Client: My target is a Peptidase M15C domain-containing protein from Eubacteriales: MEKEEFKPLFEVQKIPDNIYEKMIGNSIPDKDFVDKNSLDYLKITYYGFDNKPHIGDMVVSKEVSKEVIEIFKELYENKYPIEKISLIDNYGADDELSMSANNTSSFCYRVVDGSKVLSNHSKGLAIDINPLINPMVKNGDVSPRKGQDYIERNENVKGMITKGDACYNAFTKRGWTWGGEWSNLKDYQHFEK

The starting design is a 63-residue minibinder: DLIAKYSLIARRIAARFYHQLRRALERGDREMAERLTRRYIEKMELVIEAFLRDLEEEIRRRQ

Here is the predicted structure of the unmutated complex.
């Protein structure tokens, strides 16, 4: 059933106290690691895989919050399908659980575990779009593991990012880099600034 | 296969929890230690739910 009077919502807010409390122990491992005021909370309308509008939320760096709103407005205007947008905190801040649910998300501070590479998600400067449909592929390993069916880029697959599509263009014309064009690995879900 | 996947997820979550808990206890921050423990329980519930959902799907495929 269509709702023709639906009004899309695109808002930038300070992180509400109840949201911040949920982030502590999840995407914010320790209050001392993250400056709450360096981040913004976004309410975003998107077209779901069910071809209906939905309202989701995302936390990003304050540096990019207005720009990210404009990107998602453009995706909505183009009816670019996104399965869901919710905080990774709803998945216990676990990448595999969030990606396997095809959850579009941004901010998550990672506990350092010996990695030499800092995640741009820890700064709120990276966004993963439809991560099940757009897996990361490195040395034959696919993440999330169910993403094995989605390695081949095919413009006819719902929510699959291809070079030059509406999603690619919305991000890249604003200076974001797509991980699907990297040489040492392909991170098809990933855009970063 | 499913067991191996979810065992890895659970071990990762536990390792992060113990690291966070240790830091909170070293600072004497009992409120944070209690919050981290509640979050850990919530995360384990999410893992169990996801495991059962995938297991039910796998059983359905075999029928």

How does it sit?

Consultant: It lays two helices against the target. On the first, Lys5 and Ile9 rest against target Glu96, Arg12 pairs with target Asp94, and Arg23 and Arg27 pair with target Asp30. On the second, Met32 covers target Ile24, Leu46 meets target Tyr91, and Asp54 and Glu57 pair with target Lys146. All structures and binding changes here are computed rather than measured.

Client: What happens with R12Y and R39K?

Consultant: Affinity is expected to stay about the same, so the starting design remains the parent. The binder adopts a different pose, however. Tyr12 gives up the salt bridge to target Asp94 and lies against target Pro29, Phe33, Tyr109, Arg110 and Val111. Lys39 loses arginine's hydrogen bonds to the backbone of target Glu21 and Ile24.

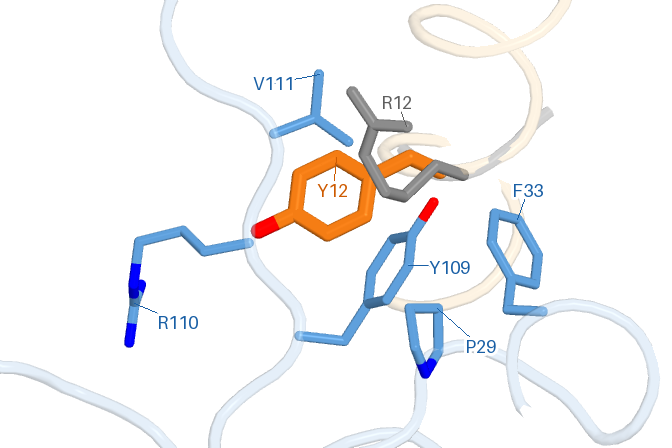
R12Y near target Pro29, Phe33 and Tyr109, with the parent overlaid on the variant's pose, the old side chain gray, the new one orange and target residues blue. In every panel, a dashed line is a polar contact in that particular model; the text goes by what most predictions agree on, which may be fewer bonds.

Client: And I9V, on the first helix?

Consultant: This mutation is expected to enhance affinity, and the variant becomes the parent. Valine touches target Glu96 and Leu97 just as isoleucine does, while binder Lys5 gains a salt bridge to Glu96, though it also nears the like charge of target Lys146. The smaller side chain may let the helix settle more comfortably.

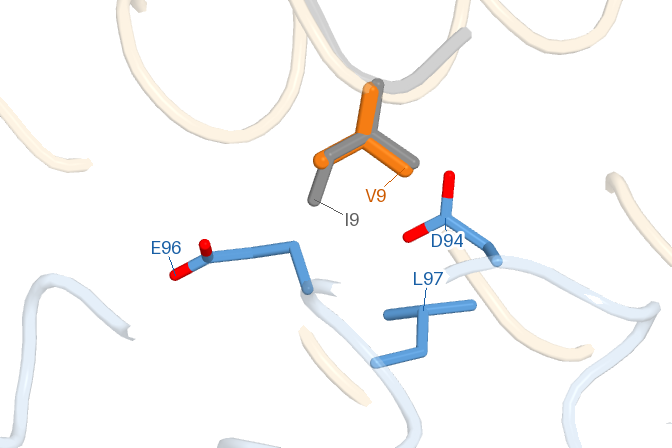
I9V beside target Asp94, Glu96 and Leu97.

Client: What about K5N with R27K?

Consultant: Enhanced affinity is expected, and both carry forward. Asn5 replaces the salt bridge to target Glu96 with a hydrogen bond, stays against target Arg145, and removes a positive charge near target Lys146. Lys27 keeps the bridge to target Asp30 and adds one to Asp32. Either change could improve the charge match, but their contributions cannot be separated.

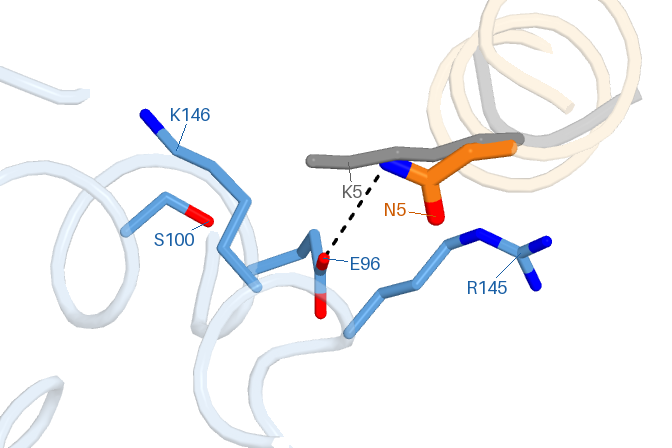
K5N among target Glu96, Ser100, Arg145 and Lys146.

Client: How do R12K and I13R fare?

Consultant: They are expected to reduce affinity sharply. In the parent, Arg12 pairs with target Asp94 and Ile13 rests against it. The variant cannot be placed reliably on the target, so its new contacts are unknown.

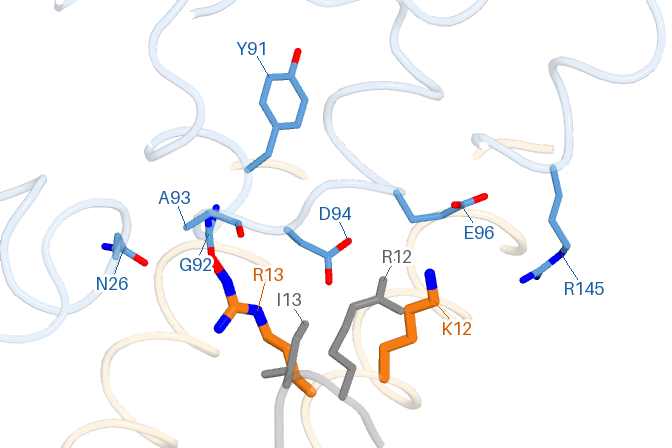
R12K and I13R with target Tyr91, Gly92, Asp94 and Glu96.

Client: And R12K alone?

Consultant: It is expected to reduce affinity, though less severely, so Arg12 stays. Lysine keeps the charge but holds no lasting contact with the target. Arginine's longer reach and broad guanidinium group probably suit target Asp94 better in this pose.

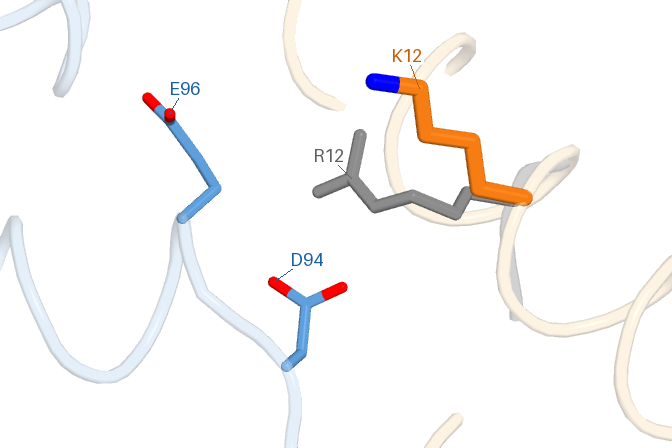
R12K near target Asp94 and Glu96.

Client: What do K27L and M32Y do?

Consultant: A large reduction in affinity is expected, and neither is kept. Leu27 cannot form the salt bridges to target Asp30 and Asp32. Tyr32 still covers target Ile24 and adds a hydrogen bond to the backbone of target Pro29, but binder Arg35 loses its contact with Ile24. The missing charge is a plausible cause, though tyrosine's bulk may contribute.

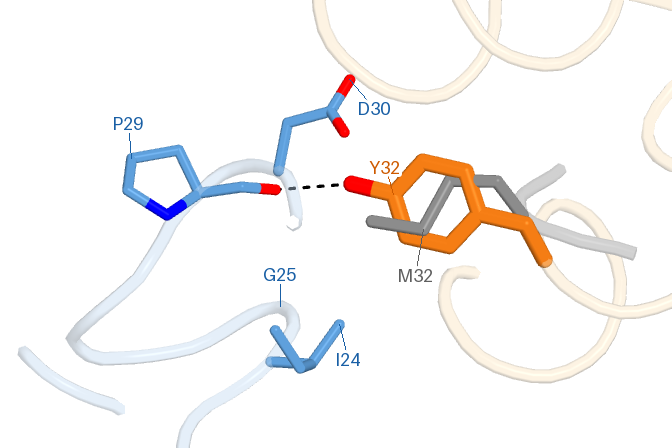
M32Y beside target Ile24, Gly25, Pro29 and Asp30.

Client: How about R39N, on the second helix?

Consultant: Predicted affinity is essentially unchanged, and the parent stands. Asn39 only grazes target Ile24, Gly25 and Asn26, losing arginine's hydrogen bonds to the target backbone. Binder Arg35 picks up a bond to the backbone of target Glu21, which may compensate.

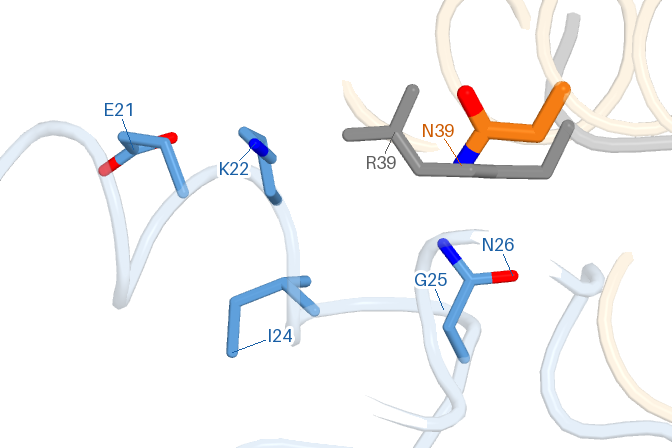
R39N with target Glu21, Ile24, Gly25 and Asn26.

Client: And Y6I together with K43N?

Consultant: Little change in affinity is expected, so neither carries forward. Tyr6 only brushes target Leu97, and Ile6 makes no persistent contact. Asn43 stays against target Gly92 and trades a hydrogen bond to the backbone of target Gly25 for one to Asn26. Binder Arg16 gains hydrogen bonds to Asn26 and the Gly92 backbone, and binder Val9 reaches target Asp94, without a net predicted benefit.

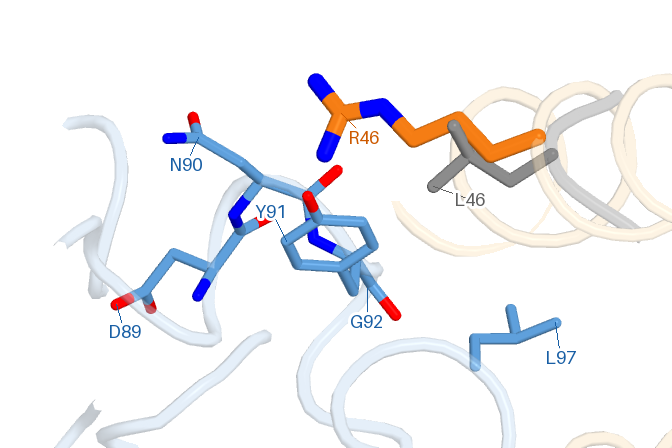
K43N near target Gly25, Asn26 and Gly92.

Client: What comes of M32A and L46R?

Consultant: This pair is expected to reduce affinity greatly and is dropped. Met32 and Leu46 provide nonpolar contacts with target Ile24 and Tyr91, respectively, and no dependable pose emerges without them. Shrinking one and charging the other may undermine both patches.

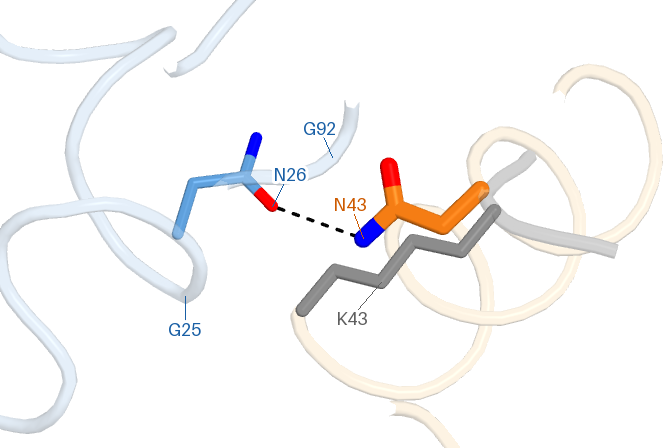
L46R near target Asn90, Tyr91 and Leu97, with the variant overlaid on the parent's pose.

Client: What about I13E with L46Y?

Consultant: Much lower affinity is expected, so the parent is retained. The variant's placement is too uncertain to give new contacts. Glu13 would put a negative charge where isoleucine touches target Asp94, and Tyr46 may be too bulky for leucine's place against target Tyr91. Either could be responsible.

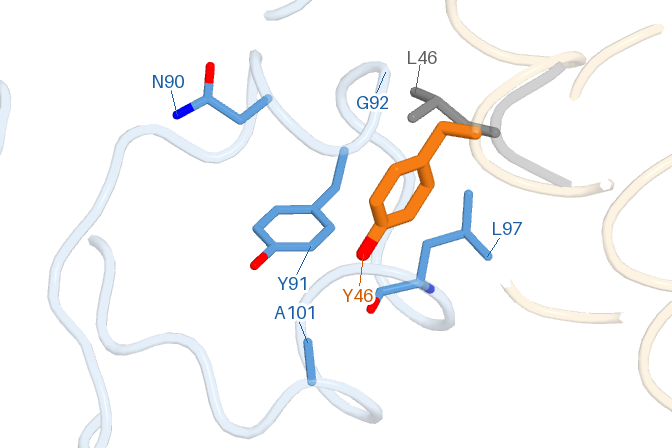
L46Y near target Tyr91, Leu97 and Ala101, with the variant overlaid on the parent's pose.

Client: And D1A with A50L?

Consultant: These are expected to reduce affinity and are left behind. Ala1 loses aspartate's marginal contact with target Arg145, while Leu50 sits against target Leu97, which alanine hardly reaches. The contacts do not clearly explain the result, although removing an acid near a basic patch could matter.

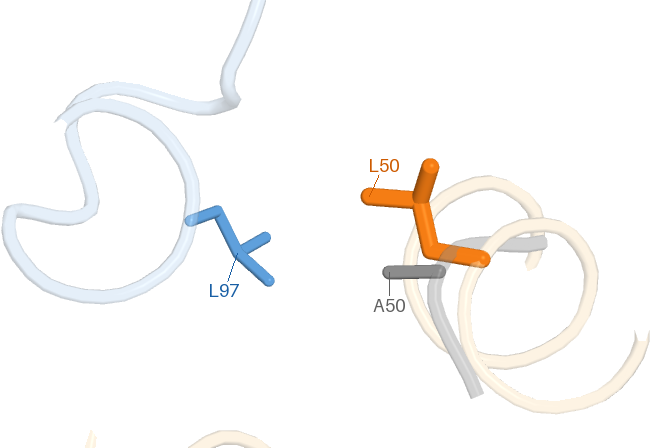
A50L beside target Leu97.

Client: How does the variant with Y6W and R39Q compare?

Consultant: It is expected to enhance affinity and becomes the parent. Where tyrosine only skims target Leu97, the larger Trp6 lies against both Glu96 and Leu97. Gln39 keeps the backbone hydrogen bond to target Ile24 and the contact with Gly25, but loses the bond to Glu21.

Elsewhere in the binder, Arg16 gains a salt bridge to target Asp94, Gln20 bonds to the backbone of target Gly25, and Asn5 nestles against Glu96, while Val9 leaves Leu97. Tryptophan's broad ring is an appealing explanation, but no variant isolates it.

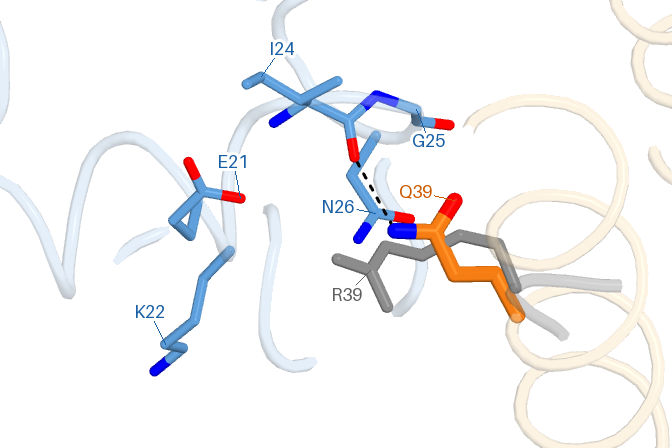
R39Q with target Glu21, Ile24, Gly25 and Asn26.

Client: What does L2W do?

Consultant: Expected affinity holds roughly level, so Leu2 stays. Tryptophan leans on target Arg145, which leucine scarcely reaches. Added contact at this end of the helix apparently brings little.

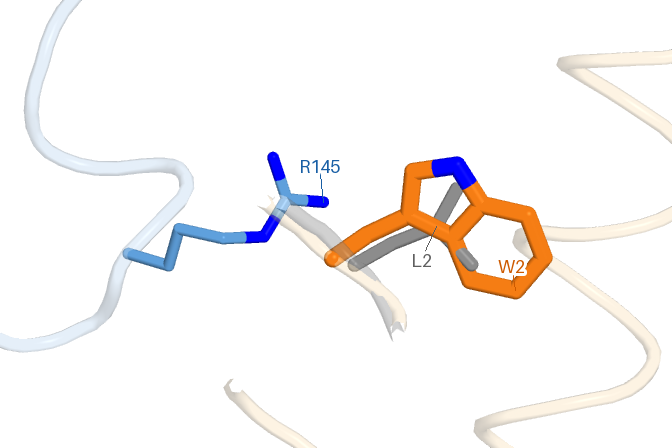
L2W beside target Arg145.

Client: And N5F with R12M?

Consultant: A steep drop in affinity is predicted, and neither is adopted. The hydrogen bond to target Glu96 and the salt bridge to target Asp94 disappear, and the binder sits differently. Phe5 now meets target Val111 and Lys116, while Met12 meets target Pro29, Phe33 and Tyr109. The polar contacts may help hold the parent's orientation.

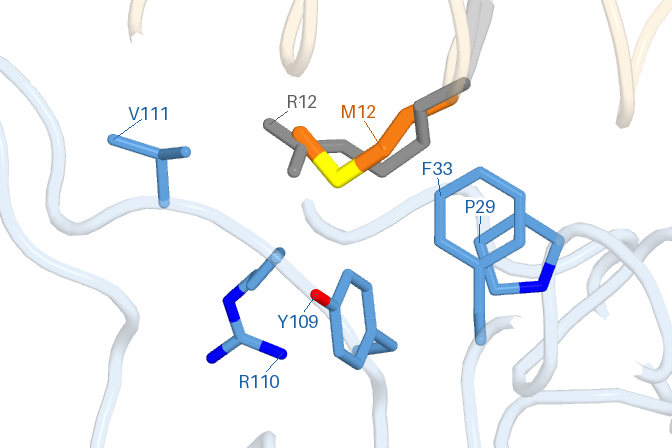
R12M near target Pro29, Phe33 and Tyr109, with the parent overlaid on the variant's pose.

Client: What about R16M and L46F?

Consultant: Together they are expected to reduce affinity substantially. Met16 loses the salt bridge to target Asp94 and only brushes target Gly25, although it removes a like charge near target Arg110. Phe46 keeps target Leu97 but exchanges Tyr91 for Asn90. Binder Arg23 also loses its bridge to target Asp32, and binder Arg35 its bond to the backbone of target Glu21. Neither mutation can be blamed alone.

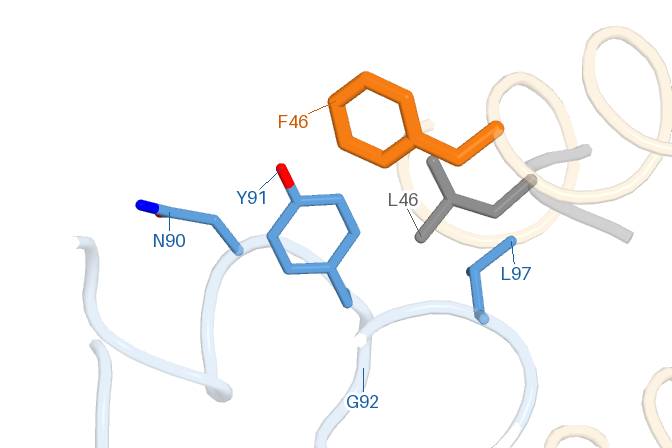
L46F among target Asn90, Tyr91, Gly92 and Leu97.

Client: Which design is best overall?

Consultant: The one carrying K5N, Y6W, I9V, R27K and R39Q. Its interface is confidently modelled, and its predicted affinity is far higher than the starting design's: DLIANWSLVARRIAARFYHQLRRALEKGDREMAERLTRQYIEKMELVIEAFLRDLEEEIRRRQ

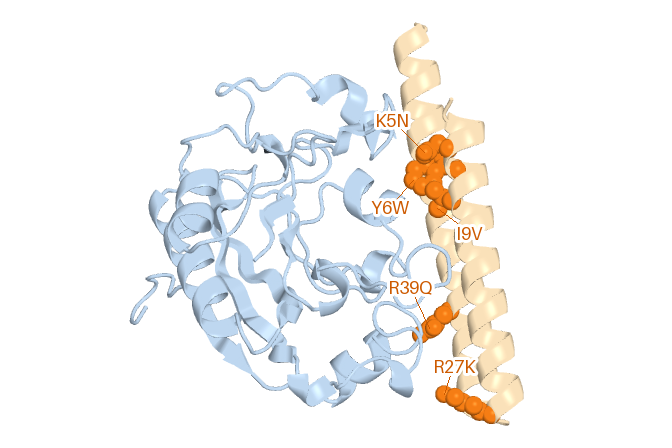
The whole final complex, with the target pale blue, the binder pale orange and the side chains changed by K5N, Y6W, I9V, R27K and R39Q as orange spheres.

Client: So what does this target want from a binder?

Consultant: The predictions favor positive side chains facing its acidic loops: binder Arg12 and Arg16 at target Asp94, and binder Arg23 and Lys27 at target Asp30 and Asp32. Around target Glu96 and Leu97, they favor a small valine at binder position 9, alongside neutral, polar Asn5 and broad, aromatic Trp6.

On the second helix, the favored design keeps nonpolar Met32 against target Ile24 and Leu46 against target Tyr91 and Leu97, with acidic Asp54 and Glu57 facing target Lys146. Binder positions 39 and 43 appear to tolerate other polar side chains.

The predictions argue against lysine at binder position 12, despite its conserved charge. They also discourage stripping charge from positions 12, 16 or 27, adding it at 13, or replacing Met32 or Leu46, though those warnings rest on paired mutations.